# Designing an antibody Fv against a bacterial RelE/ParE family toxin

The target is a type II toxin-antitoxin system RelE/ParE family toxin: MAYKIEWDIRAYRELKEINNKDAVRILNAVNKLYKQPYVSGEPLEGKFKGKYRMRVGDYRVIYWVKEDEKTVYIISVGHRKDIYR

The starting Fv, with its heavy chain (HC) and light chain (LC) each numbered sequentially: VH: DVQLQESGPSLVKPSQTLSLTCSVTGDGFIIHAWSWIRKFPGNRLEYMGFVTIVGDAEYNPSLKSRISITRDTSKNQYYLDLNSVTTEDTATYYCANQSLSYWGQGTLVTVSA VL: DIVLTQSPATLSVTPGNSVSLSCRASQSIGRLLHWYQQKSHESPRLLIKYASRLESGIPSRFSGSGSGTDFTLSINSVETEDFGMYFCQQSSSLPYTFGGGTKLEIK

The two are predicted to dock like this:
């Protein structure tokens, strides 16, 4: 089973501001979400309920699994101290 | 927005390998997975498979023994190799993103002796 | 593989009239059905995604409906630029598959 991966424009802009080496690591991790998005990350609570977080080094990726679209939607990418702003 | 263009030979002999290149310009190459689709004479469309920017690929099972989809991120290109072709592989070949919202122009490949 | 059956194979219509095109899936695909238009010598153009969501830039005379196995593309007041091939495509399971198409032609 394979999910499509789509990027929110803000998440894409955030990725472009990250150094190349770390951006490649983030892309590698994100591209593996197409197989098992519910296992690869941690479910979030509170106001982010229904969304997931994946850790990549000092970075965090926040994503939503839209099951009715069979799509993983990348909503935020950032350094761990900046991701929840 | 991205722009895609297919390139490669228009004529391939039976038993040879069909090799095509998709060149991608515009913003967003690194965040998409990239697909190949073909359209046979008679308007039948077949999804062939996709490759991610990091090289993971998924193929149509009907083609799995013959197909390879690869990429070169430094050139913003991805490639189709289809081995052991027959005249039944004659089709217009398209590259597209995984969601099939951006398509190349298509290139006709004829397999003939 | 999920088979998508489109009907009719050809539909002749006078501009100004409305039409509906059918796509039926061999098993339930939820709303994971998408509609494309392809004119001669052009690439497919996405019209409707997820059964009913109109793609940006597509005229509002196009609409889609359905879920499960039965899906419809409707064109209100067909215009001359609407003639061409229409395909449905499912994204519920790999391999993705397309319907056989409906040719919309001038009567």
């Amino acid at each position: 089973m394979a999910y499509k991966i789509e990027w929110d424009i803000r998440a894409y802009r955030e990725l472009k501001e990250i150094n190349n080496k770390d951006a490649v690591r983030i892309l590698n991790a994100v591209n593996k979400l197409y197989k098992q998005p519910y296992v690869s990350g941690e479910p979030l609570e509170g106001k982010f309920k229904g969304k997931y977080r994946m850790r990549v080094g000092d970075y965090r990726v926040i994503y939503w699994v839209k099951e009715d679209e069979k799509t993983v939607y990348i909503i935020s990418v950032g350094h761990r101290k900046d991701i929840y702003r | 927005d991205v722009q895609l263009q297919e390139s490669g030979p228009s004529l391939v002999k039976p038993s040879q390998t069909l090799s095509l290149t998709c060149s991608v310009t515009g913003d967003g190459f690194i965040i998409h997975a990239w697909s190949w689709i073909r359209k046979f004479p008679g308007n039948r469309l077949e999804y062939m498979g996709f490759v991610t920017i990091v090289g993971d690929a998924e193929y149509n099972p009907s083609l799995k023994s013959r197909i390879s989809i690869t990429r070169d991120t430094s050139k913003n290109q991805y490639y189709l190799d289809l081995n052991s072709v027959t005249t039944e592989d004659t089709a217009t070949y398209y590259c597209a993103n995984q969601s099939l919202s951006y398509w190349g122009q298509g290139t006709l490949v004829t397999v003939s002796a | 593989d999920i088979v998508l059956t489109q009907s009719p194979a050809t539909l002749s219509v006078t501009p100004g009239n409305s039409v509906s095109l059918s796509c039926r899936a061999s098993q339930s695909i939820g709303r994971l059905l998408h509609w494309y238009q392809q004119k001669s010598h052009e690439s497919p153009r996405l019209l409707i995604k997820y059964a009913s969501r109109l793609e940006s830039g597509i005229p509002s005379r196009f609409s889609g409906s359905g879920s499960g196995t039965d899906f419809t593309l409707s064109i209100n007041s067909v215009e001359t630029e609407d003639f061409g091939m229409y395909f449905c495509q499912q994204s519920s399971s790999l391999p993705y598959t397309f319907g056989g198409g409906t040719k919309l032609e001038i009567k």

All structures and binding outcomes here are computed predictions, not experimental measurements.

## Design 1: HC Val54Gln/Gln98Lys

HC Val54Gln/Gln98Lys is predicted to bind far worse than the starting Fv. HC Val54 in CDR-H2 packs against the target's helical Asn28 and Asn31, and HC Gln98 in CDR-H3 against its strand residue Lys4. The variant cannot be placed reliably. Lysine beside lysine might repel, but either substitution could be responsible.

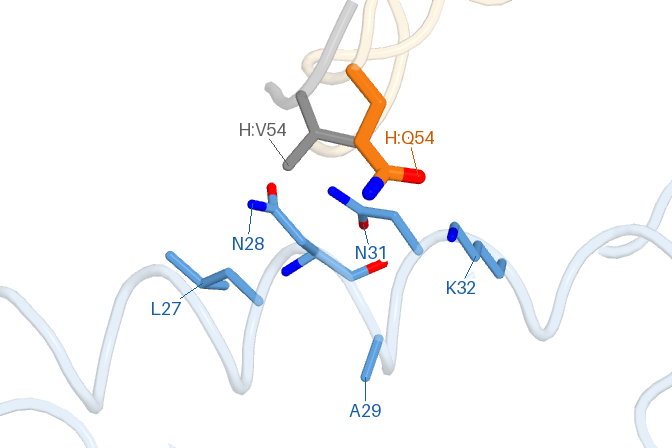
HC Val54Gln near target Asn28 and Asn31, with the old side chain gray, the new one orange and target residues blue. Only one of the repeated predictions is pictured each time, with dashes for its possible hydrogen bonds; a bond that most other predictions lack is treated as absent in the text.

## Design 2: HC Ile53Val

HC Ile53Val leaves predicted binding essentially unchanged. The CDR-H2 isoleucine only grazes target Asn31, and valine brushes Leu27 and Asn31. Trimming such a marginal contact apparently costs little, and the starting Fv remains the best design so far.

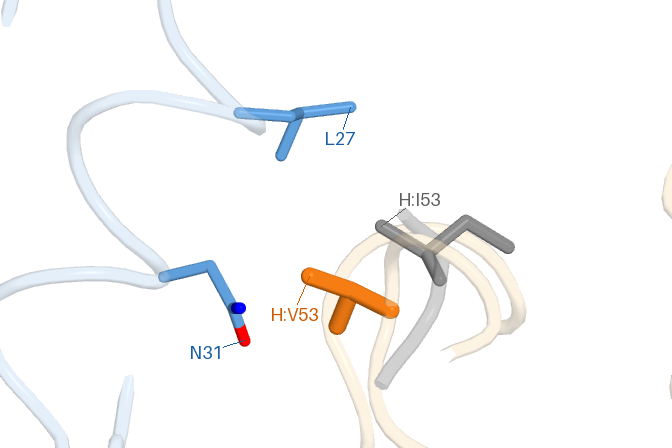
HC Ile53Val with target Leu27 and Asn31.

## Design 3: HC Val54Arg

With HC Val54Arg, the modelled interface deteriorates sharply. Valine's packing against target Asn28 and Asn31 gives way to an uncertain binding mode. A long, charged side chain probably fits poorly against this helix, particularly with the target's Lys32 nearby.

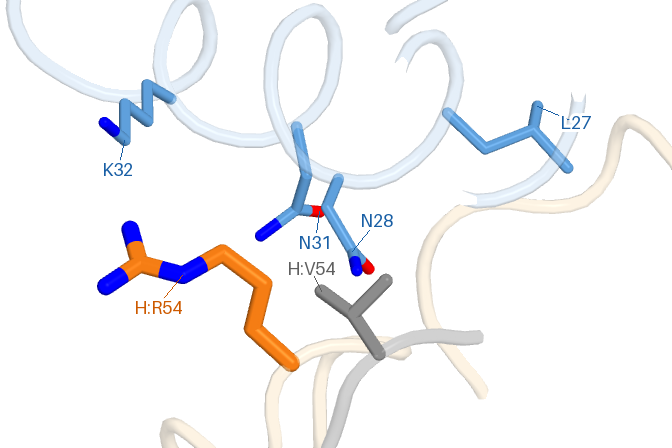
HC Val54Arg with target Leu27, Asn28, Asn31 and Lys32.

## Design 4: HC Asp56Glu/LC Tyr50Trp

HC Asp56Glu/LC Tyr50Trp is a poorer predicted binder than the start. In CDR-H2, HC Asp56 forms a salt bridge with target Lys32 and packs against Tyr34; glutamate replaces these with a hydrogen bond to Tyr34. In CDR-L2, tryptophan still lies against target Glu69 and bonds to its backbone, but loses the tyrosine's hydrogen bond to Thr71.

CDR-H1 also rearranges: HC Ile31 leaves target Trp7 and Tyr12, while HC His32 engages Ile5, Trp7 and Val30. The cost cannot be assigned to either substitution.

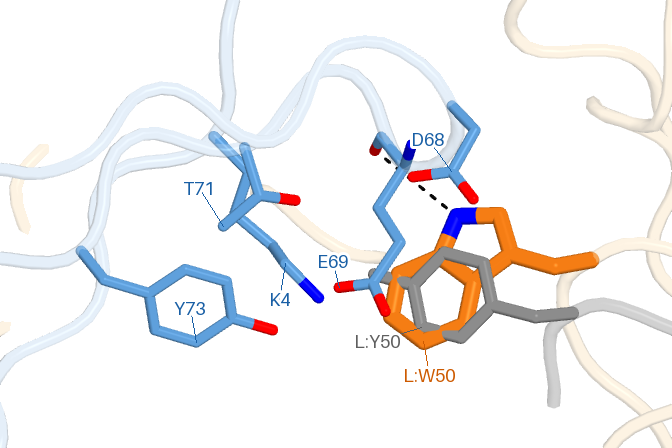
LC Tyr50Trp with target Asp68, Glu69 and Thr71.

## Design 5: HC Val54Ile/Asp56Pro

The predicted effect of HC Val54Ile/Asp56Pro is negative. Isoleucine preserves valine's packing on target Asn28 and Asn31, but proline gives up the Lys32 salt bridge and scarcely reaches Tyr34. HC Glu58 loses its packing on that target ring too, and HC Ile31 again disengages. Proline, which restricts the loop backbone, is the likelier cause, though it is not tested alone.

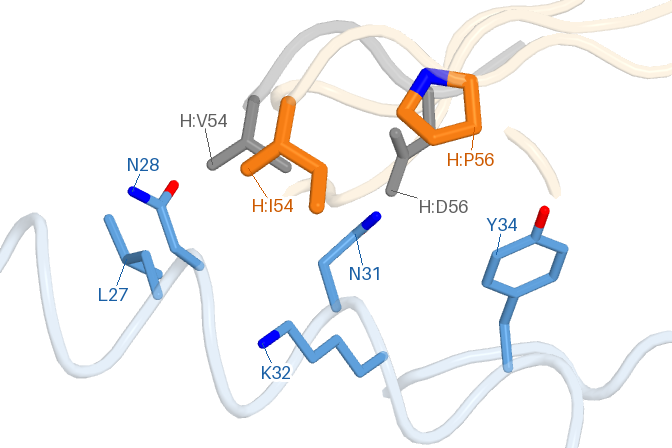
HC Val54Ile/Asp56Pro with target Asn28, Asn31, Lys32 and Tyr34.

## Design 6: HC Thr52Val

HC Thr52Val is less likely to bind than the start, by the model. The CDR-H2 threonine lightly contacts target Asn31 and Tyr34, whereas valine packs against Tyr34. Despite that local gain, HC Ile31 loses target Trp7 and Tyr12 as HC His32 picks up Ile5 and Asn31. The side chains are nearly the same shape, so the hydroxyl may help position the loops.

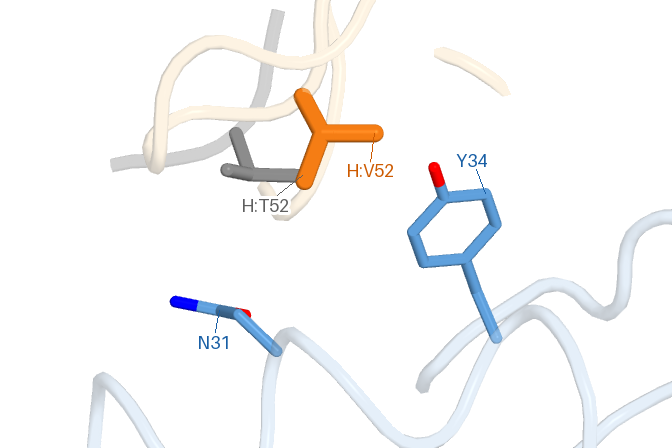
HC Thr52Val with target Asn31 and Tyr34.

## Design 7: HC Ile30Leu

HC Ile30Leu is predicted to bind better and becomes the best design so far. In CDR-H1, isoleucine packs against target Tyr12 and Leu27, while leucine keeps only Leu27. Elsewhere, HC Phe50 gains packing on target Ala2. Moving the side chain's branch point may let the Fv settle more comfortably while preserving a hydrophobic contact.

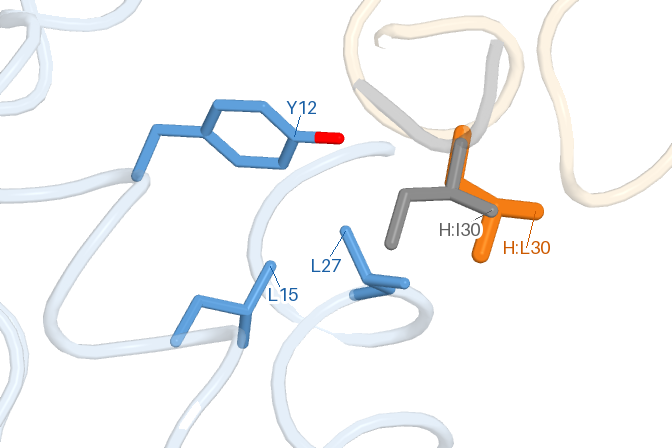
HC Ile30Leu with target Tyr12, Leu15 and Leu27.

## Design 8: HC Leu30Asp

HC Leu30Asp makes a poorer predicted binder than design 7. Aspartate abandons target Leu27 and only skims Ile5. HC Phe29 now packs on target Ile9 and Tyr12, while HC Asp27 loses its packing on Tyr12 and HC Gly28 its backbone hydrogen bond to it. Burying a carboxylate against a hydrophobic patch is costly, which may explain the shift. Leucine stays.

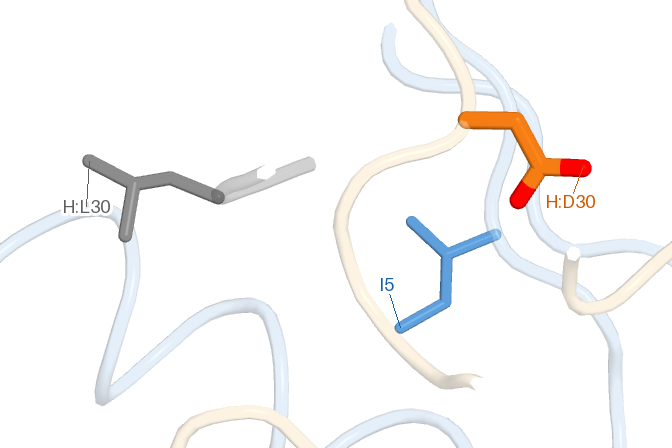
HC Leu30Asp with target Ile5, the old binder superposed on the new pose.

## Design 9: HC Ile53Asn

The modelled interface deteriorates with HC Ile53Asn. In design 7 the isoleucine packs against target Asn31, but asparagine makes only a glancing contact, and HC Leu30 loses target Leu27. Since valine was tolerated earlier, hydrophobic character seems to matter more here than exact size.

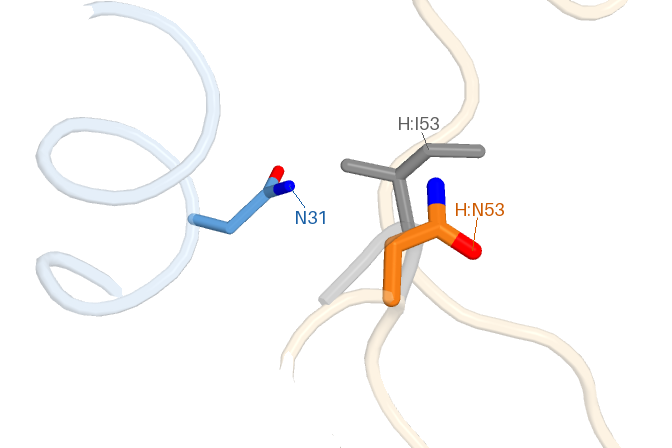
HC Ile53Asn with target Asn31.

## Design 10: HC Ser99Ala

HC Ser99Ala has a positive predicted effect and joins HC Ile30Leu in the best design so far. Both serine and alanine make only faint contact from CDR-H3 with Lys4 and Glu6 on the target strand, so the contacts do not explain the gain.

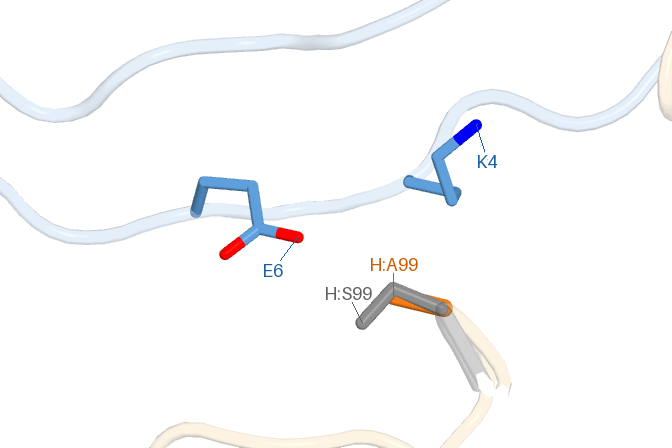
HC Ser99Ala with target Lys4 and Glu6.

## Design 11: HC Ile53Phe/LC Ser91Asp

HC Ile53Phe/LC Ser91Asp is predicted to bind about as well as design 10, and is not kept. Phenylalanine packs on target Leu27 in place of isoleucine's Asn31, while HC Leu30 loses Leu27. HC Thr52 and HC Asp56 gain hydrogen bonds to target Asn31. In CDR-L3, aspartate turns serine's slight contact with target Lys4 and Lys70 into a salt bridge with Lys4. Gains and losses may cancel.

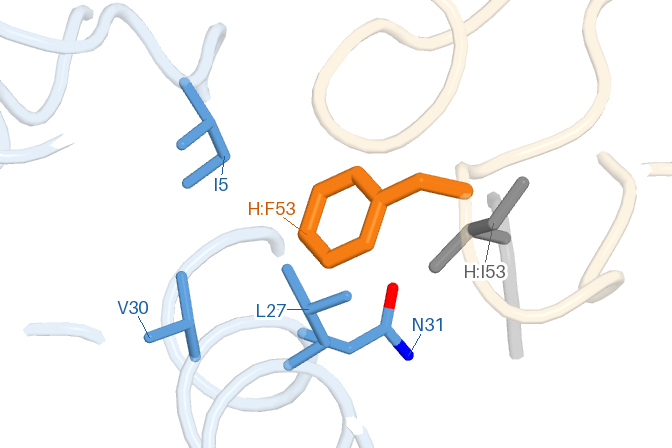
HC Ile53Phe with target Ile5, Leu27, Val30 and Asn31.

## Design 12: HC Asp27Leu/LC Leu32Met

HC Asp27Leu/LC Leu32Met is much less likely to bind than design 10, by the model. In CDR-H1, aspartate packs and hydrogen-bonds with target Tyr12 and forms a salt bridge with Lys16; leucine merely rests against Lys16. In CDR-L1, methionine keeps leucine's packing on target Glu69 and Lys70 and adds Asp68. The lost polar interactions are the more obvious explanation, but the two effects are not separated.

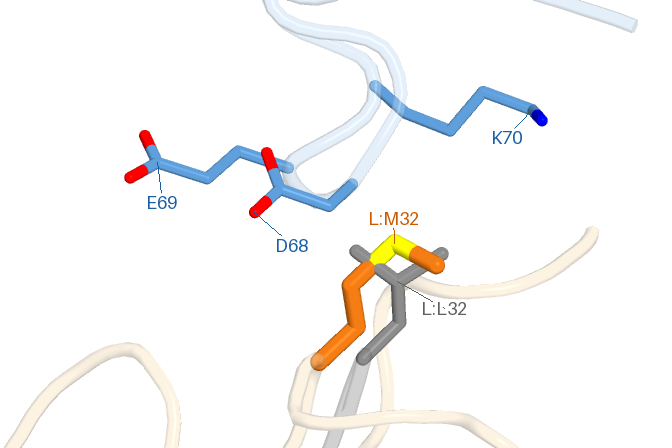
LC Leu32Met with target Asp68, Glu69 and Lys70.

## Design 13: HC Asp56Asn/Glu58Phe

The predicted effect of HC Asp56Asn/Glu58Phe is strongly negative. In design 10, both CDR-H2 acids pack against target Tyr34, and HC Glu58 also hydrogen-bonds to it. The variant has no dependable pose. Phenylalanine cannot make that bond, and removing both charges probably weakens attraction to the target's Lys32 and Lys35, though neither substitution can be singled out.

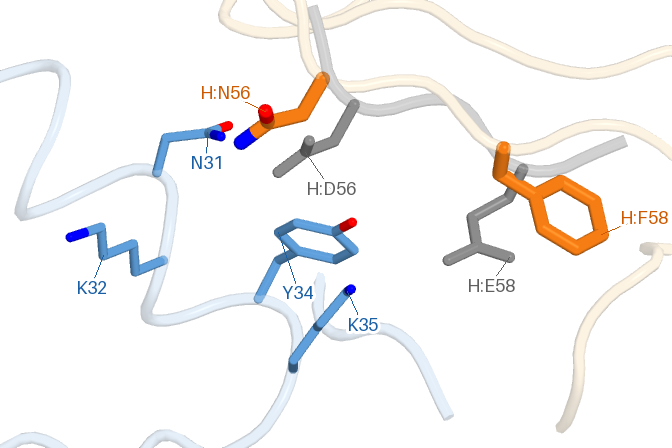
HC Asp56Asn/Glu58Phe with target Asn31, Lys32, Tyr34 and Lys35.

## Design 14: LC Ser91Asp/Ser92Asn

With LC Ser91Asp/Ser92Asn the modelled interface improves over design 10, and both substitutions are carried forward. Aspartate again replaces a slight serine contact with a salt bridge to target Lys4. Its CDR-L3 neighbor stays peripheral, with serine grazing target Met1 and Lys70 and asparagine only Lys70. The charge pair is a plausible source of the gain, but it also appears in the neutral design 11 and is never tested alone.

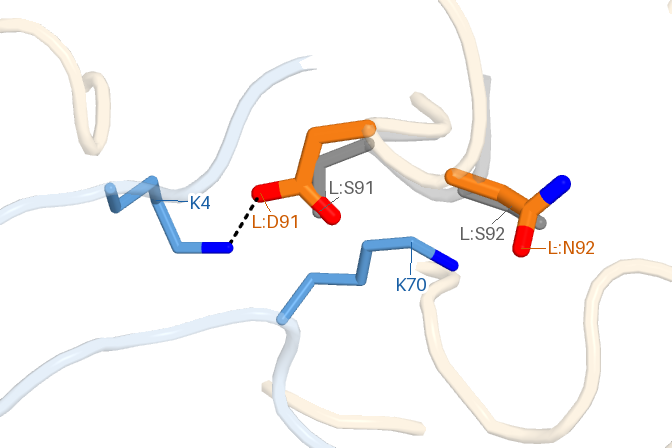
LC Ser91Asp/Ser92Asn with target Lys4 and Lys70.

## Design 15: HC Asp56Gly

HC Asp56Gly is predicted to bind worse than design 14. Aspartate packs against target Tyr34, which glycine hardly reaches, and a new contact between HC His32 and target Val30 does not compensate. The lost packing, the lost charge or a looser loop could each contribute.

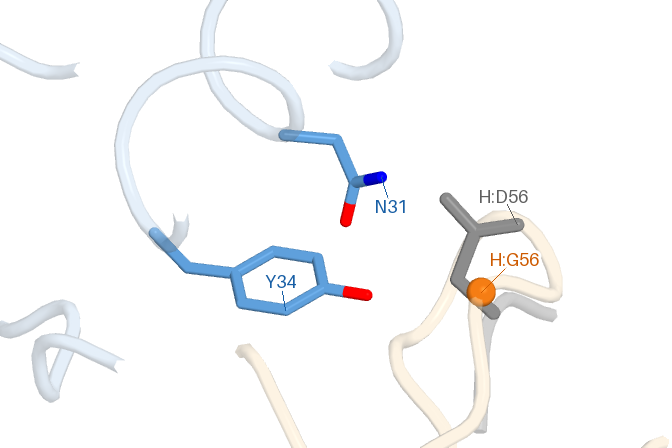
HC Asp56Gly with target Asn31 and Tyr34.

## The best design and what the target wants

Design 14, carrying HC Ile30Leu/Ser99Ala and LC Ser91Asp/Ser92Asn, is the best overall. It has a confidently modelled interface and is predicted to bind far better than the start.

Its sequence is: VH: DVQLQESGPSLVKPSQTLSLTCSVTGDGFLIHAWSWIRKFPGNRLEYMGFVTIVGDAEYNPSLKSRISITRDTSKNQYYLDLNSVTTEDTATYYCANQALSYWGQGTLVTVSA VL: DIVLTQSPATLSVTPGNSVSLSCRASQSIGRLLHWYQQKSHESPRLLIKYASRLESGIPSRFSGSGSGTDFTLSINSVETEDFGMYFCQQDNSLPYTFGGGTKLEIK

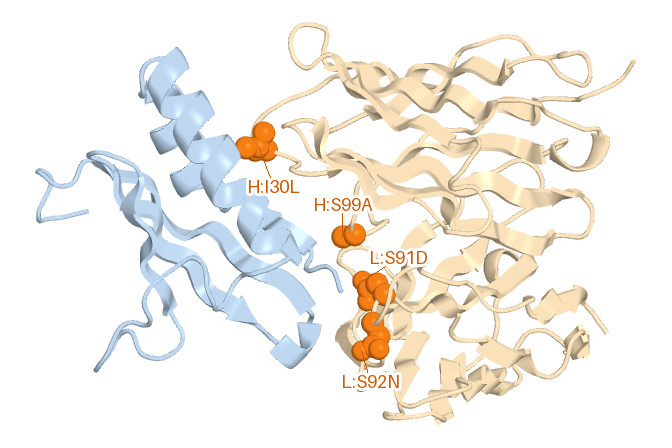
The final complex, with the target pale blue, the binder pale orange and side chains that differ from the start as orange spheres.

Along the target helix from Leu27 to Lys35, the predictions favor hydrophobic side chains followed by acidic ones. HC Leu30 and HC Ile53 cover target Leu27, and compact HC Val54 rests on Asn28 and Asn31. HC Phe50, Thr52, Asp56 and Glu58 surround target Tyr34, with HC Glu58 hydrogen-bonding to it and pairing with Lys35.

Near the target's N-terminus, they favor HC Phe50 and LC Leu94 against Ala2, HC Gln98 and acidic LC Asp91 against Lys4, and alanine at HC position 99. Around target Asp68 to Thr71, the design pairs basic LC Arg31 with Asp68 and LC Arg53 with Glu69, although the latter also sits near target Lys66. LC Leu32 and LC Tyr50 supply packing, and the tyrosine hydrogen-bonds to target Thr71. Several of these residues are never varied, so their roles rest on the modelled structure alone.

The predictions argue against aspartate at HC position 30, valine at 52, asparagine at 53, arginine at 54 and glycine at 56. Paired substitutions also counsel caution in replacing HC Asp27, HC Glu58, HC Gln98 or LC Tyr50, and every design that changes HC Asp56 is a poorer predicted binder.